Mutating a minibinder against a Cyclobacteriaceae response regulator

The site on this Cyclobacteriaceae response regulator posed a mixed chemical problem: a largely nonpolar helical surface lay between aspartates at one end and arginines at the other. A binder had to cover the oily middle while accommodating opposite charges on its flanks.

Target sequence: MLAFDSIVLIDDDPINNLINKRLLNRLNLCNEIAEFLEAENALKEIKRLDSDKRLLIFLDINMPIMNGWDFLKKYEQICSHRDDIILMLSSSIDYQDRKKSRMFKPVKGFIEKPLTNQKLFEILPEYVKNE

Starting binder, 94 residues: MSRRRRRRFRNLFKNAFARLLYRRARSQSTPETVERELREMRAEMMRILRRYIRSGGGSSSLRFGLSSGPSTSELRRYVRRKYLMFAELLRADL

Modelled complex:
């Protein structure tokens, strides 16, 4: 039984999306992984999706134009009816960013890159098995 | 302009990663094959980076903060970070 209907990868670096997609496919969390290079395009697509769909969203912080924080603010305004899980991705540990991320209800974790199975298990043990 | 050049630079590497991941999916993961493929990927990434720099793709420093493009140091750090991400992915197969 699949834990999520879709995974959404939001990162302006196509190599990050390619590598993370390969990692996540091995976990069998869902049948579909969507990649977005721009936060605004991801937000538009999520808004169009049926609210019955449960998404696991990986959101990079540092993106041009609409960064991860801008995405979260807009998401709360227009997608608050959804029951999605958002995991923030950062290239470095920053205590203030980690603390700030906890102020957004759908955010369930803050992960320092690179994404790994172990880091996912630590944050979402009810969905990801420690192998 | 800076965004477009960054996108072009990153796209030079995307195909190399995609090709290696495709080949990887068709072979057994052993410590020996993983280390060989990491060496090959590093060599290919360095070849792509050197070609890009020789073509005038990088700058040694920022100037006035306007559309100066990434320095060669920034380009090298980017390549190293992507190599390390790729290495983590391959070693997870073991």
């Amino acid at each position: 039984m699949l834990a999520f209907d879709s995974i959404v990868l939001i990162d302006d670096d196509p190599i990050n999306n390619l590598i993370n997609k390969r990692l996540l496919n091995r976990l069998n969390l869902c049948n579909e992984i969507a990649e977005f290079l721009e936060a605004e395009n991801a937000l538009k697509e999520i808004k169009r999706l049926d609210s019955d769909k449960r998404l696991l969203i990986f959101l990079d912080i540092n993106m041009p134009i609409m960064n991860g924080w801008d995405f979260l603010k807009k998401y709360e305004q227009i997608c608050s009816h959804r029951d999605d899980i958002i995991l923030m991705l950062s290239s470095s540990i920053d205590y203030q960013d980690r603390k700030k991320s906890r102020m957004f209800k759908p955010v369930k974790g803050f992960i320092e890159k690179p994404l790994t199975n172990q880091k996912l298990f630590e944050i979402l043990p009810e969905y990801v098995k420690n192998e | 302009m800076s965004r477009r050049r960054r996108r072009r630079f990153r796209n030079l590497f995307k195909n190399a990663f995609a090709r290696l991941l495709y080949r990887r999916a068709r072979s057994q993961s052993t410590p020996e094959t993983v280390e060989r493929e990491l060496r090959e990927m590093r060599a290919e990434m360095m070849r792509i980076l050197r070609r890009y720099i020789r073509s005038g793709g990088g700058s040694s420093s920022l100037r006035f903060g306007l559309s100066s493009g990434p320095s060669t140091s920034e380009l090298r750090r980017y390549v190293r970070r992507k190599y390390l991400m790729f290495a983590e992915l391959l070693r997870a197969d073991l």

The binder's first and third helices faced the target. All structures, and all verdicts on whether binding rose, fell or held, were computed rather than measured. Each trial modified the running best, initially the starting design.

Under R10Y, predicted affinity for the target went down. Arg10, in the binder's first helix, had formed salt bridges with target Asp12 and Asp13. Tyrosine could not supply that positive charge, a possible reason why no reliable pose emerged.

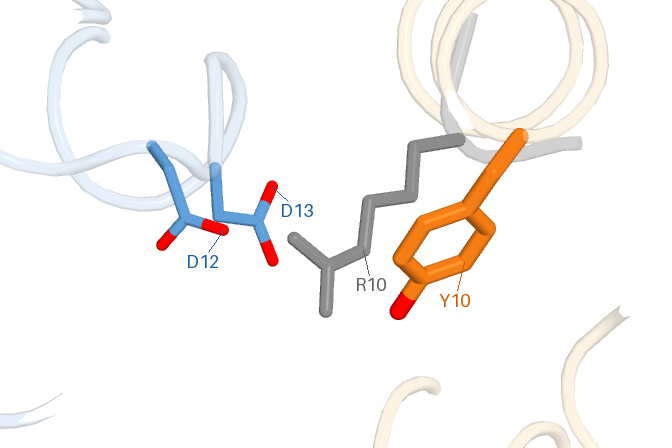
R10Y overlaid on the earlier pose near target Asp12 and Asp13, with the old side chain gray, the new one orange and target residues blue. Here and below, any dashes link polar atoms that lie close in one sampled model; only those that persist from model to model count as bonds in the text.

R10H+L21D+A25E+L89W rendered the binder far less potent in the prediction, and its placement was uncertain. The mutations removed Arg10, put a charge where binder Leu21 had contacted target Leu18 and Arg22, added another near Arg22, and enlarged third-helix Leu89 beside target Ile19, Arg22 and Leu23. No single cause could be assigned.

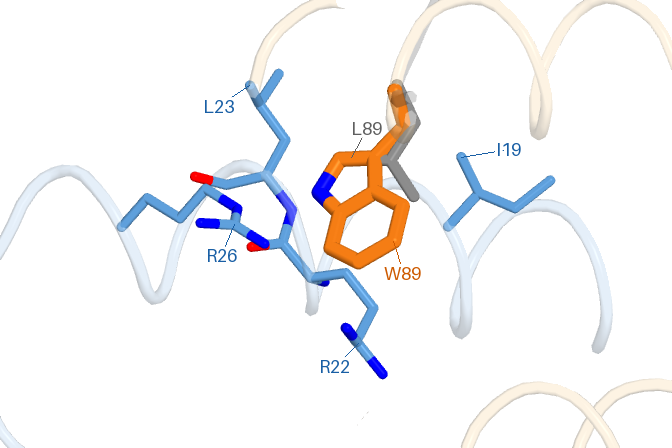
L89W with target Ile19, Arg22, Leu23 and Arg26.

Carrying F13L+A25E, the binder formed a stronger modelled interaction than the running best, and both first-helix mutations were kept. Leu13 packed against target Ile15, which phenylalanine had only grazed, and Glu25 reached target Arg22 to form a salt bridge unavailable to alanine. Either could have helped. Nearby, binder Lys14 gained contact with target Ile15 and Leu18, while Arg10 lost its bridge to target Asp13.

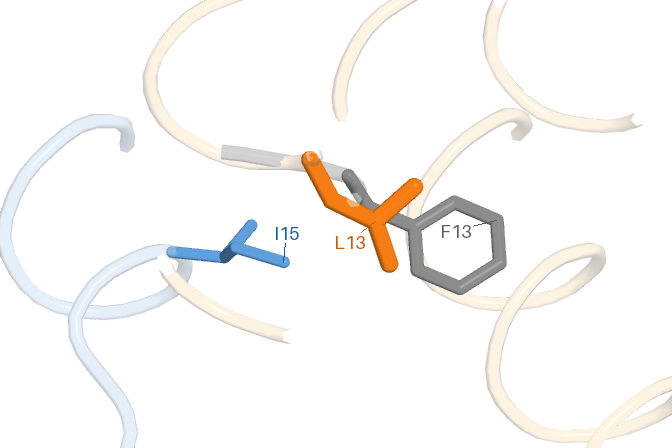
F13L with target Ile15.

S68A was predicted to make the binder neither appreciably tighter nor looser, and was not kept. Neither side chain at this loop position made lasting contact with the target.

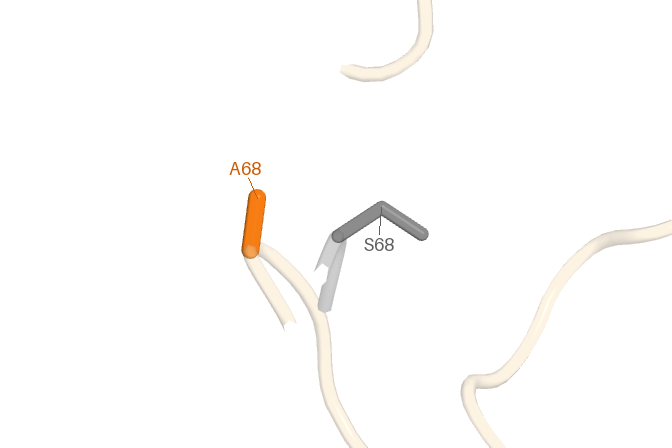
S68A, with the old binder overlaid on the new pose and no target residue close enough to draw.

The model indicated that F17Y greatly weakened the interface, leaving no dependable pose. Phe17, in the binder's first helix, had rested against target Ile15 and Leu18. The added hydroxyl may have been poorly accommodated on that nonpolar surface.

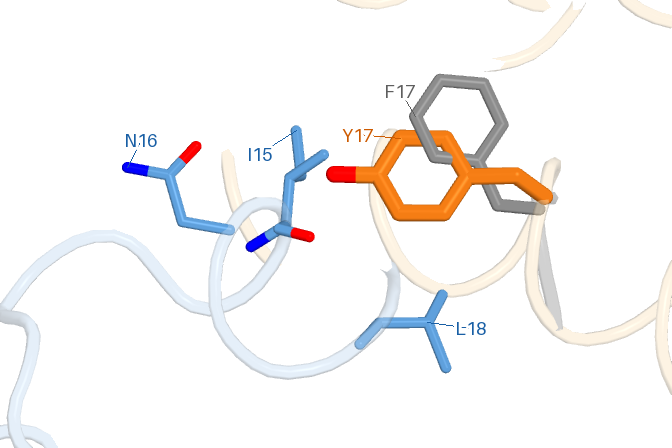
F17Y overlaid on the earlier pose, with target Ile15, Asn16 and Leu18.

Under K14E+Y78F, predicted affinity fell sharply. Binder Lys14 had lain across target Pro14, Ile15 and Leu18, whereas the shorter glutamate reached only Pro14. In the third helix, removing the Tyr78 hydroxyl eliminated a hydrogen bond to target Asp13, and contact with Ile15 also went. Salt bridges from binder Arg10 and Glu25 disappeared too, suggesting a broader disturbance.

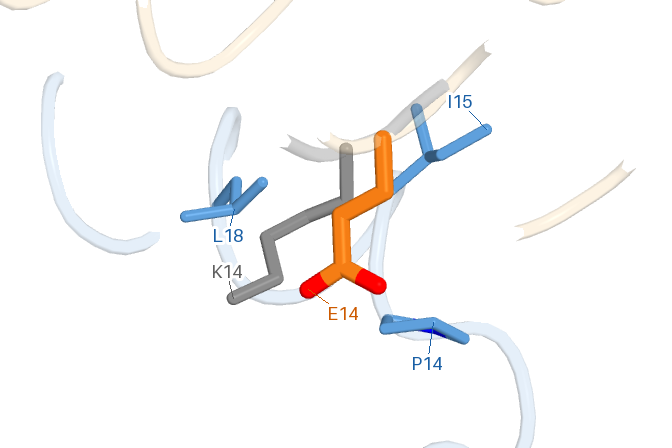
K14E with target Pro14, Ile15 and Leu18.

R10N+N11E+K14Y+M85P rendered the modelled binder much less potent, with no trustworthy pose. The set removed two positive charges and added a negative one near the target's aspartates. It also replaced binder Met85, which had touched target Ile19, with a proline liable to distort the third helix. Any of these could have contributed.

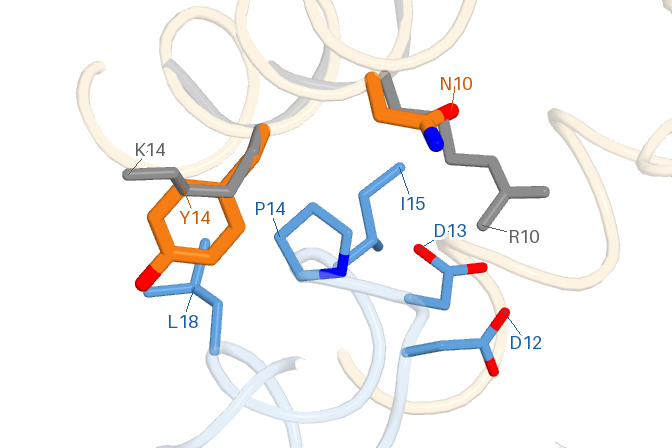
K14Y and R10N overlaid on the earlier pose, with target Asp12, Asp13, Pro14, Ile15 and Leu18.

Carrying F17M, the binder formed a stronger predicted interaction and became the running best. Methionine contacted target Ile15 and Leu18, just as phenylalanine had. The contacts alone did not explain the gain, although a flexible nonpolar chain may have fitted these branched residues better than a rigid ring.

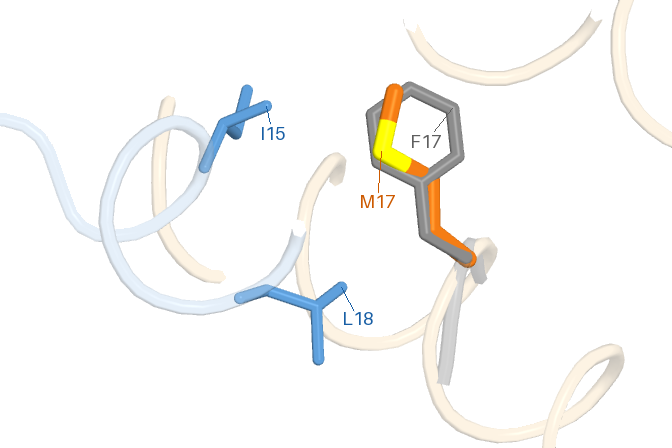
F17M with target Ile15 and Leu18.

R10Q+L89Y was predicted to make the binder far looser. Gln10 still touched target Pro14 but lacked the salt bridge to Asp12. Tyr89 kept leucine's contact with target Arg22 but not with Ile19, and binder Asp93 lost its bridge to Arg22. Both ends of the interface had therefore given up a charge pair.

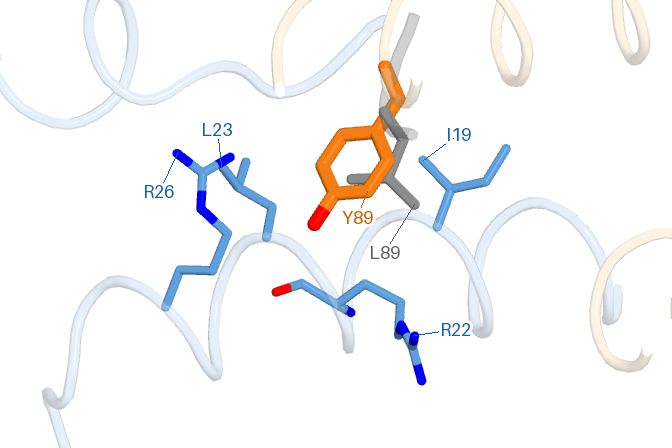
L89Y with target Ile19, Arg22, Leu23 and Arg26.

In the model, R3L+K14M+Y78N+L89K severely weakened the interface, and no pose was convincing. Binder Arg3 had only brushed target Pro64 and Ile65, but the other mutations altered residues that packed against Ile15 or Ile19. Lys89 would also have brought positive charge toward the target's arginines. Their effects could not be separated.

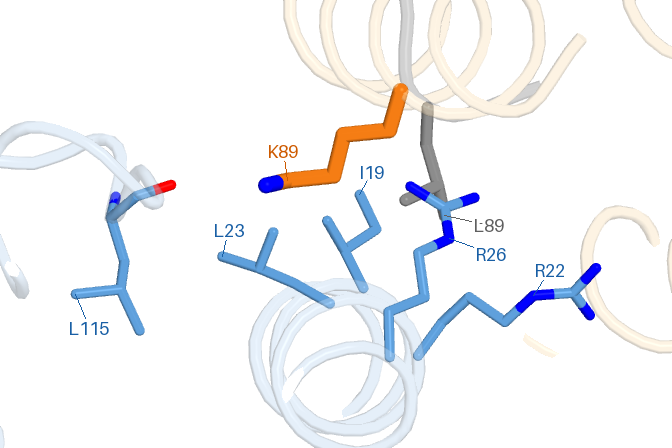
L89K overlaid on the earlier pose, with target Ile19, Arg22, Leu23, Arg26 and Leu115.

Under D93L, computed affinity dropped steeply and the pose became uncertain. Asp93, in the binder's third helix, had formed salt bridges with target Arg22 and Arg26. This design apparently depended on that pairing, which leucine could not provide.

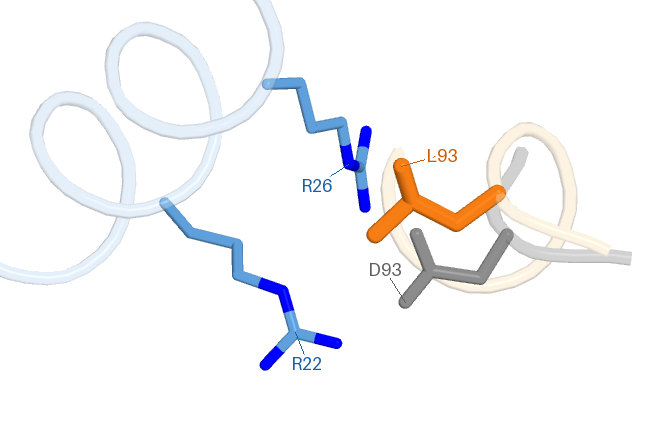
D93L overlaid on the earlier pose, with target Arg22 and Arg26.

R10Q alone rendered the binder far less potent in the prediction, again without a reliable pose. Neutral glutamine could not reproduce the salt bridge to target Asp12. As with tyrosine earlier, the result suggested that the design at this stage relied on the charge of Arg10.

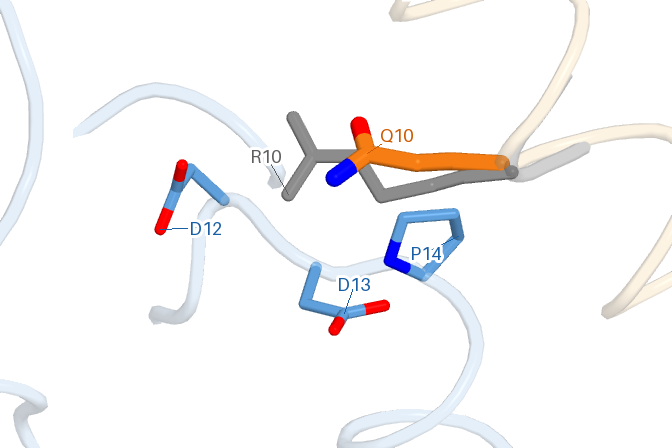
R10Q overlaid on the earlier pose, with target Asp12, Asp13 and Pro14.

Carrying N11L, the binder formed a much weaker modelled interaction than the running best. Asn11, in the first helix, had scarcely reached target Pro14, whereas leucine packed against it. That added contact did not account for the loss.

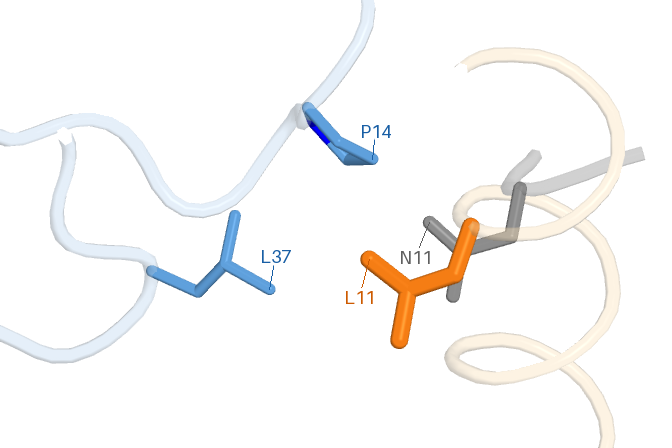
N11L with target Pro14 and Leu37.

L21I+Y78D was predicted to make the binder much looser. Ile21 preserved leucine's contacts with target Leu18 and Arg22, but Asp78 replaced a hydrogen bond to target Asp13 with a nearby like charge. Repulsion was a plausible cause, though not isolated. Binder Arg10 regained its bridge to Asp13, while Lys14 and Leu89 lost contact with target Ile15 and Ile19, respectively.

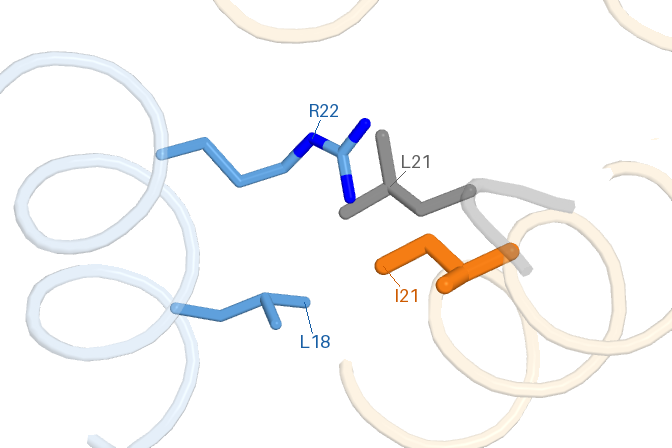
L21I with target Leu18 and Arg22.

The model indicated that R10Q+A18E+M85L+D93L strengthened the interface, and all four mutations were carried forward. Leu85 retained methionine's contact with target Ile19 and added Pro114, while binder Glu18 touched target Leu18 as alanine had. Gln10 and Leu93 gave up their predecessors' salt bridges, resting against target Pro14 and Arg26, respectively. R10Q and D93L had each been very damaging alone in the same parent, so their effects depended on context. Wider nonpolar packing at Leu85 may have compensated, but no variant isolated it.

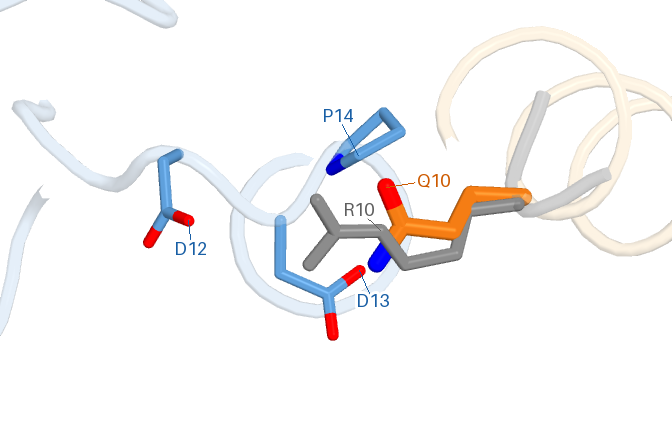
R10Q with target Asp12, Asp13 and Pro14.

Under N11L, predicted affinity for the new running best held roughly steady, and the mutation was not kept. Leucine again packed against target Pro14. The same contact had accompanied a large loss earlier, so it offered no evident benefit in either background.

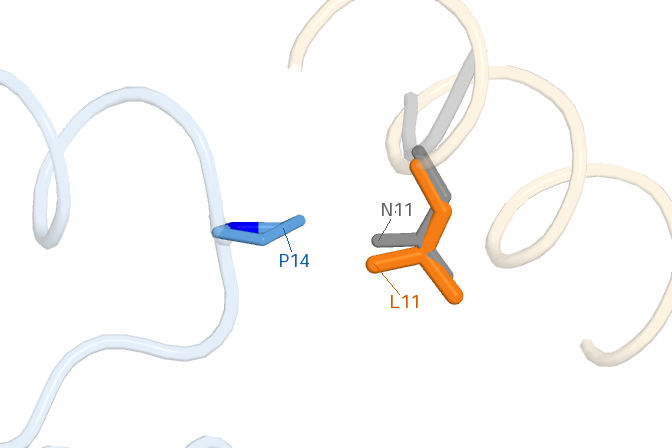
N11L with target Pro14.

N11L+L89Y rendered the modelled binder about as potent as before, and the running best stood. Leu11 touched target Pro14, while Tyr89 kept contact with target Arg22 and gave up Ile19. Since N11L alone was neutral here, tyrosine appeared tolerable, perhaps because binder Leu85 also covered Ile19.

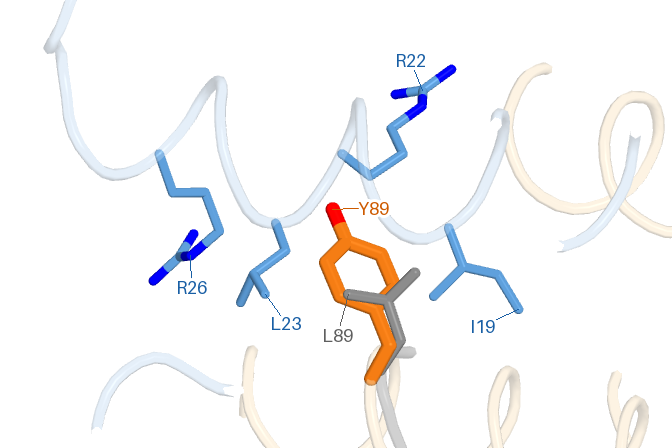
L89Y with target Ile19, Arg22, Leu23 and Arg26.

Carrying M17T, the binder formed a far weaker predicted interaction than the running best. Threonine retained contact with target Leu18 but no longer reached Ile15. Together with the phenylalanine and tyrosine results, this suggested that the position needed a sizeable side chain without a polar hydroxyl.

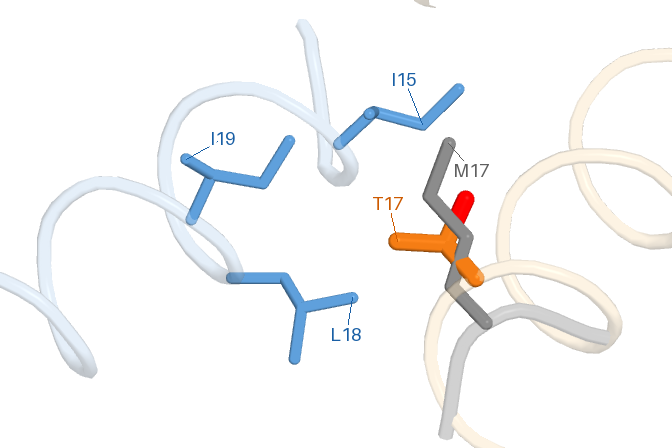
M17T with target Ile15, Leu18 and Ile19.

The best design overall carried R10Q+F13L+F17M+A18E+A25E+M85L+D93L. It was predicted to bind far better than the starting design, with a confidently modelled interface.

Final sequence: MSRRRRRRFQNLLKNAMERLLYRRERSQSTPETVERELREMRAEMMRILRRYIRSGGGSSSLRFGLSSGPSTSELRRYVRRKYLLFAELLRALL

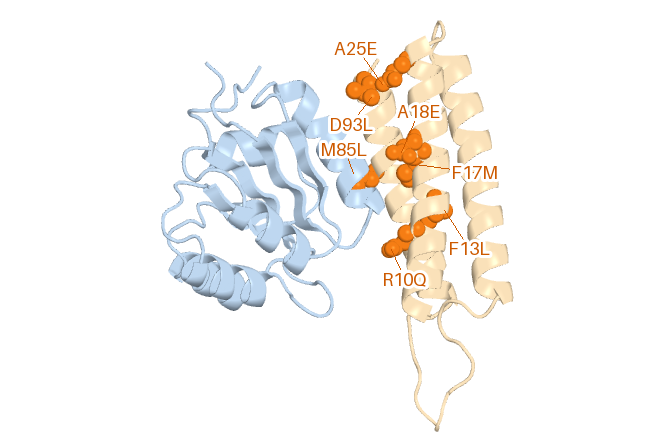
The final complex, with the target pale blue, the binder pale orange and side chains differing from the start shown as orange spheres.

The predictions favored nonpolar coverage of the target's central helix. Binder Leu13, Met17 and Leu21 covered target Ile15 and Leu18, while Leu85 and Leu89 covered Ile19, with Leu85 extending to Pro114. The clearest preference was at binder position 17, where methionine outperformed phenylalanine, and tyrosine and threonine fared badly. The long chain of binder Lys14 lay against target Pro14 and Leu18.

At the flanks, the favored design used complementary polar groups. Binder Tyr78 hydrogen-bonded to target Asp13, Lys82 engaged Asp13 and Asn16, and Glu25 paired with Arg22. Lys82 was never varied, and Lys14 and Tyr78 were replaced only in combinations, all strongly unfavorable. The predictions argued against hydroxyl-bearing residues at binder position 17 and, less directly, against acids at 14, 21 or 78 and proline at 85. They also disfavored removing Arg10 or Asp93 in isolation, since those charges became dispensable only when both were replaced alongside A18E+M85L.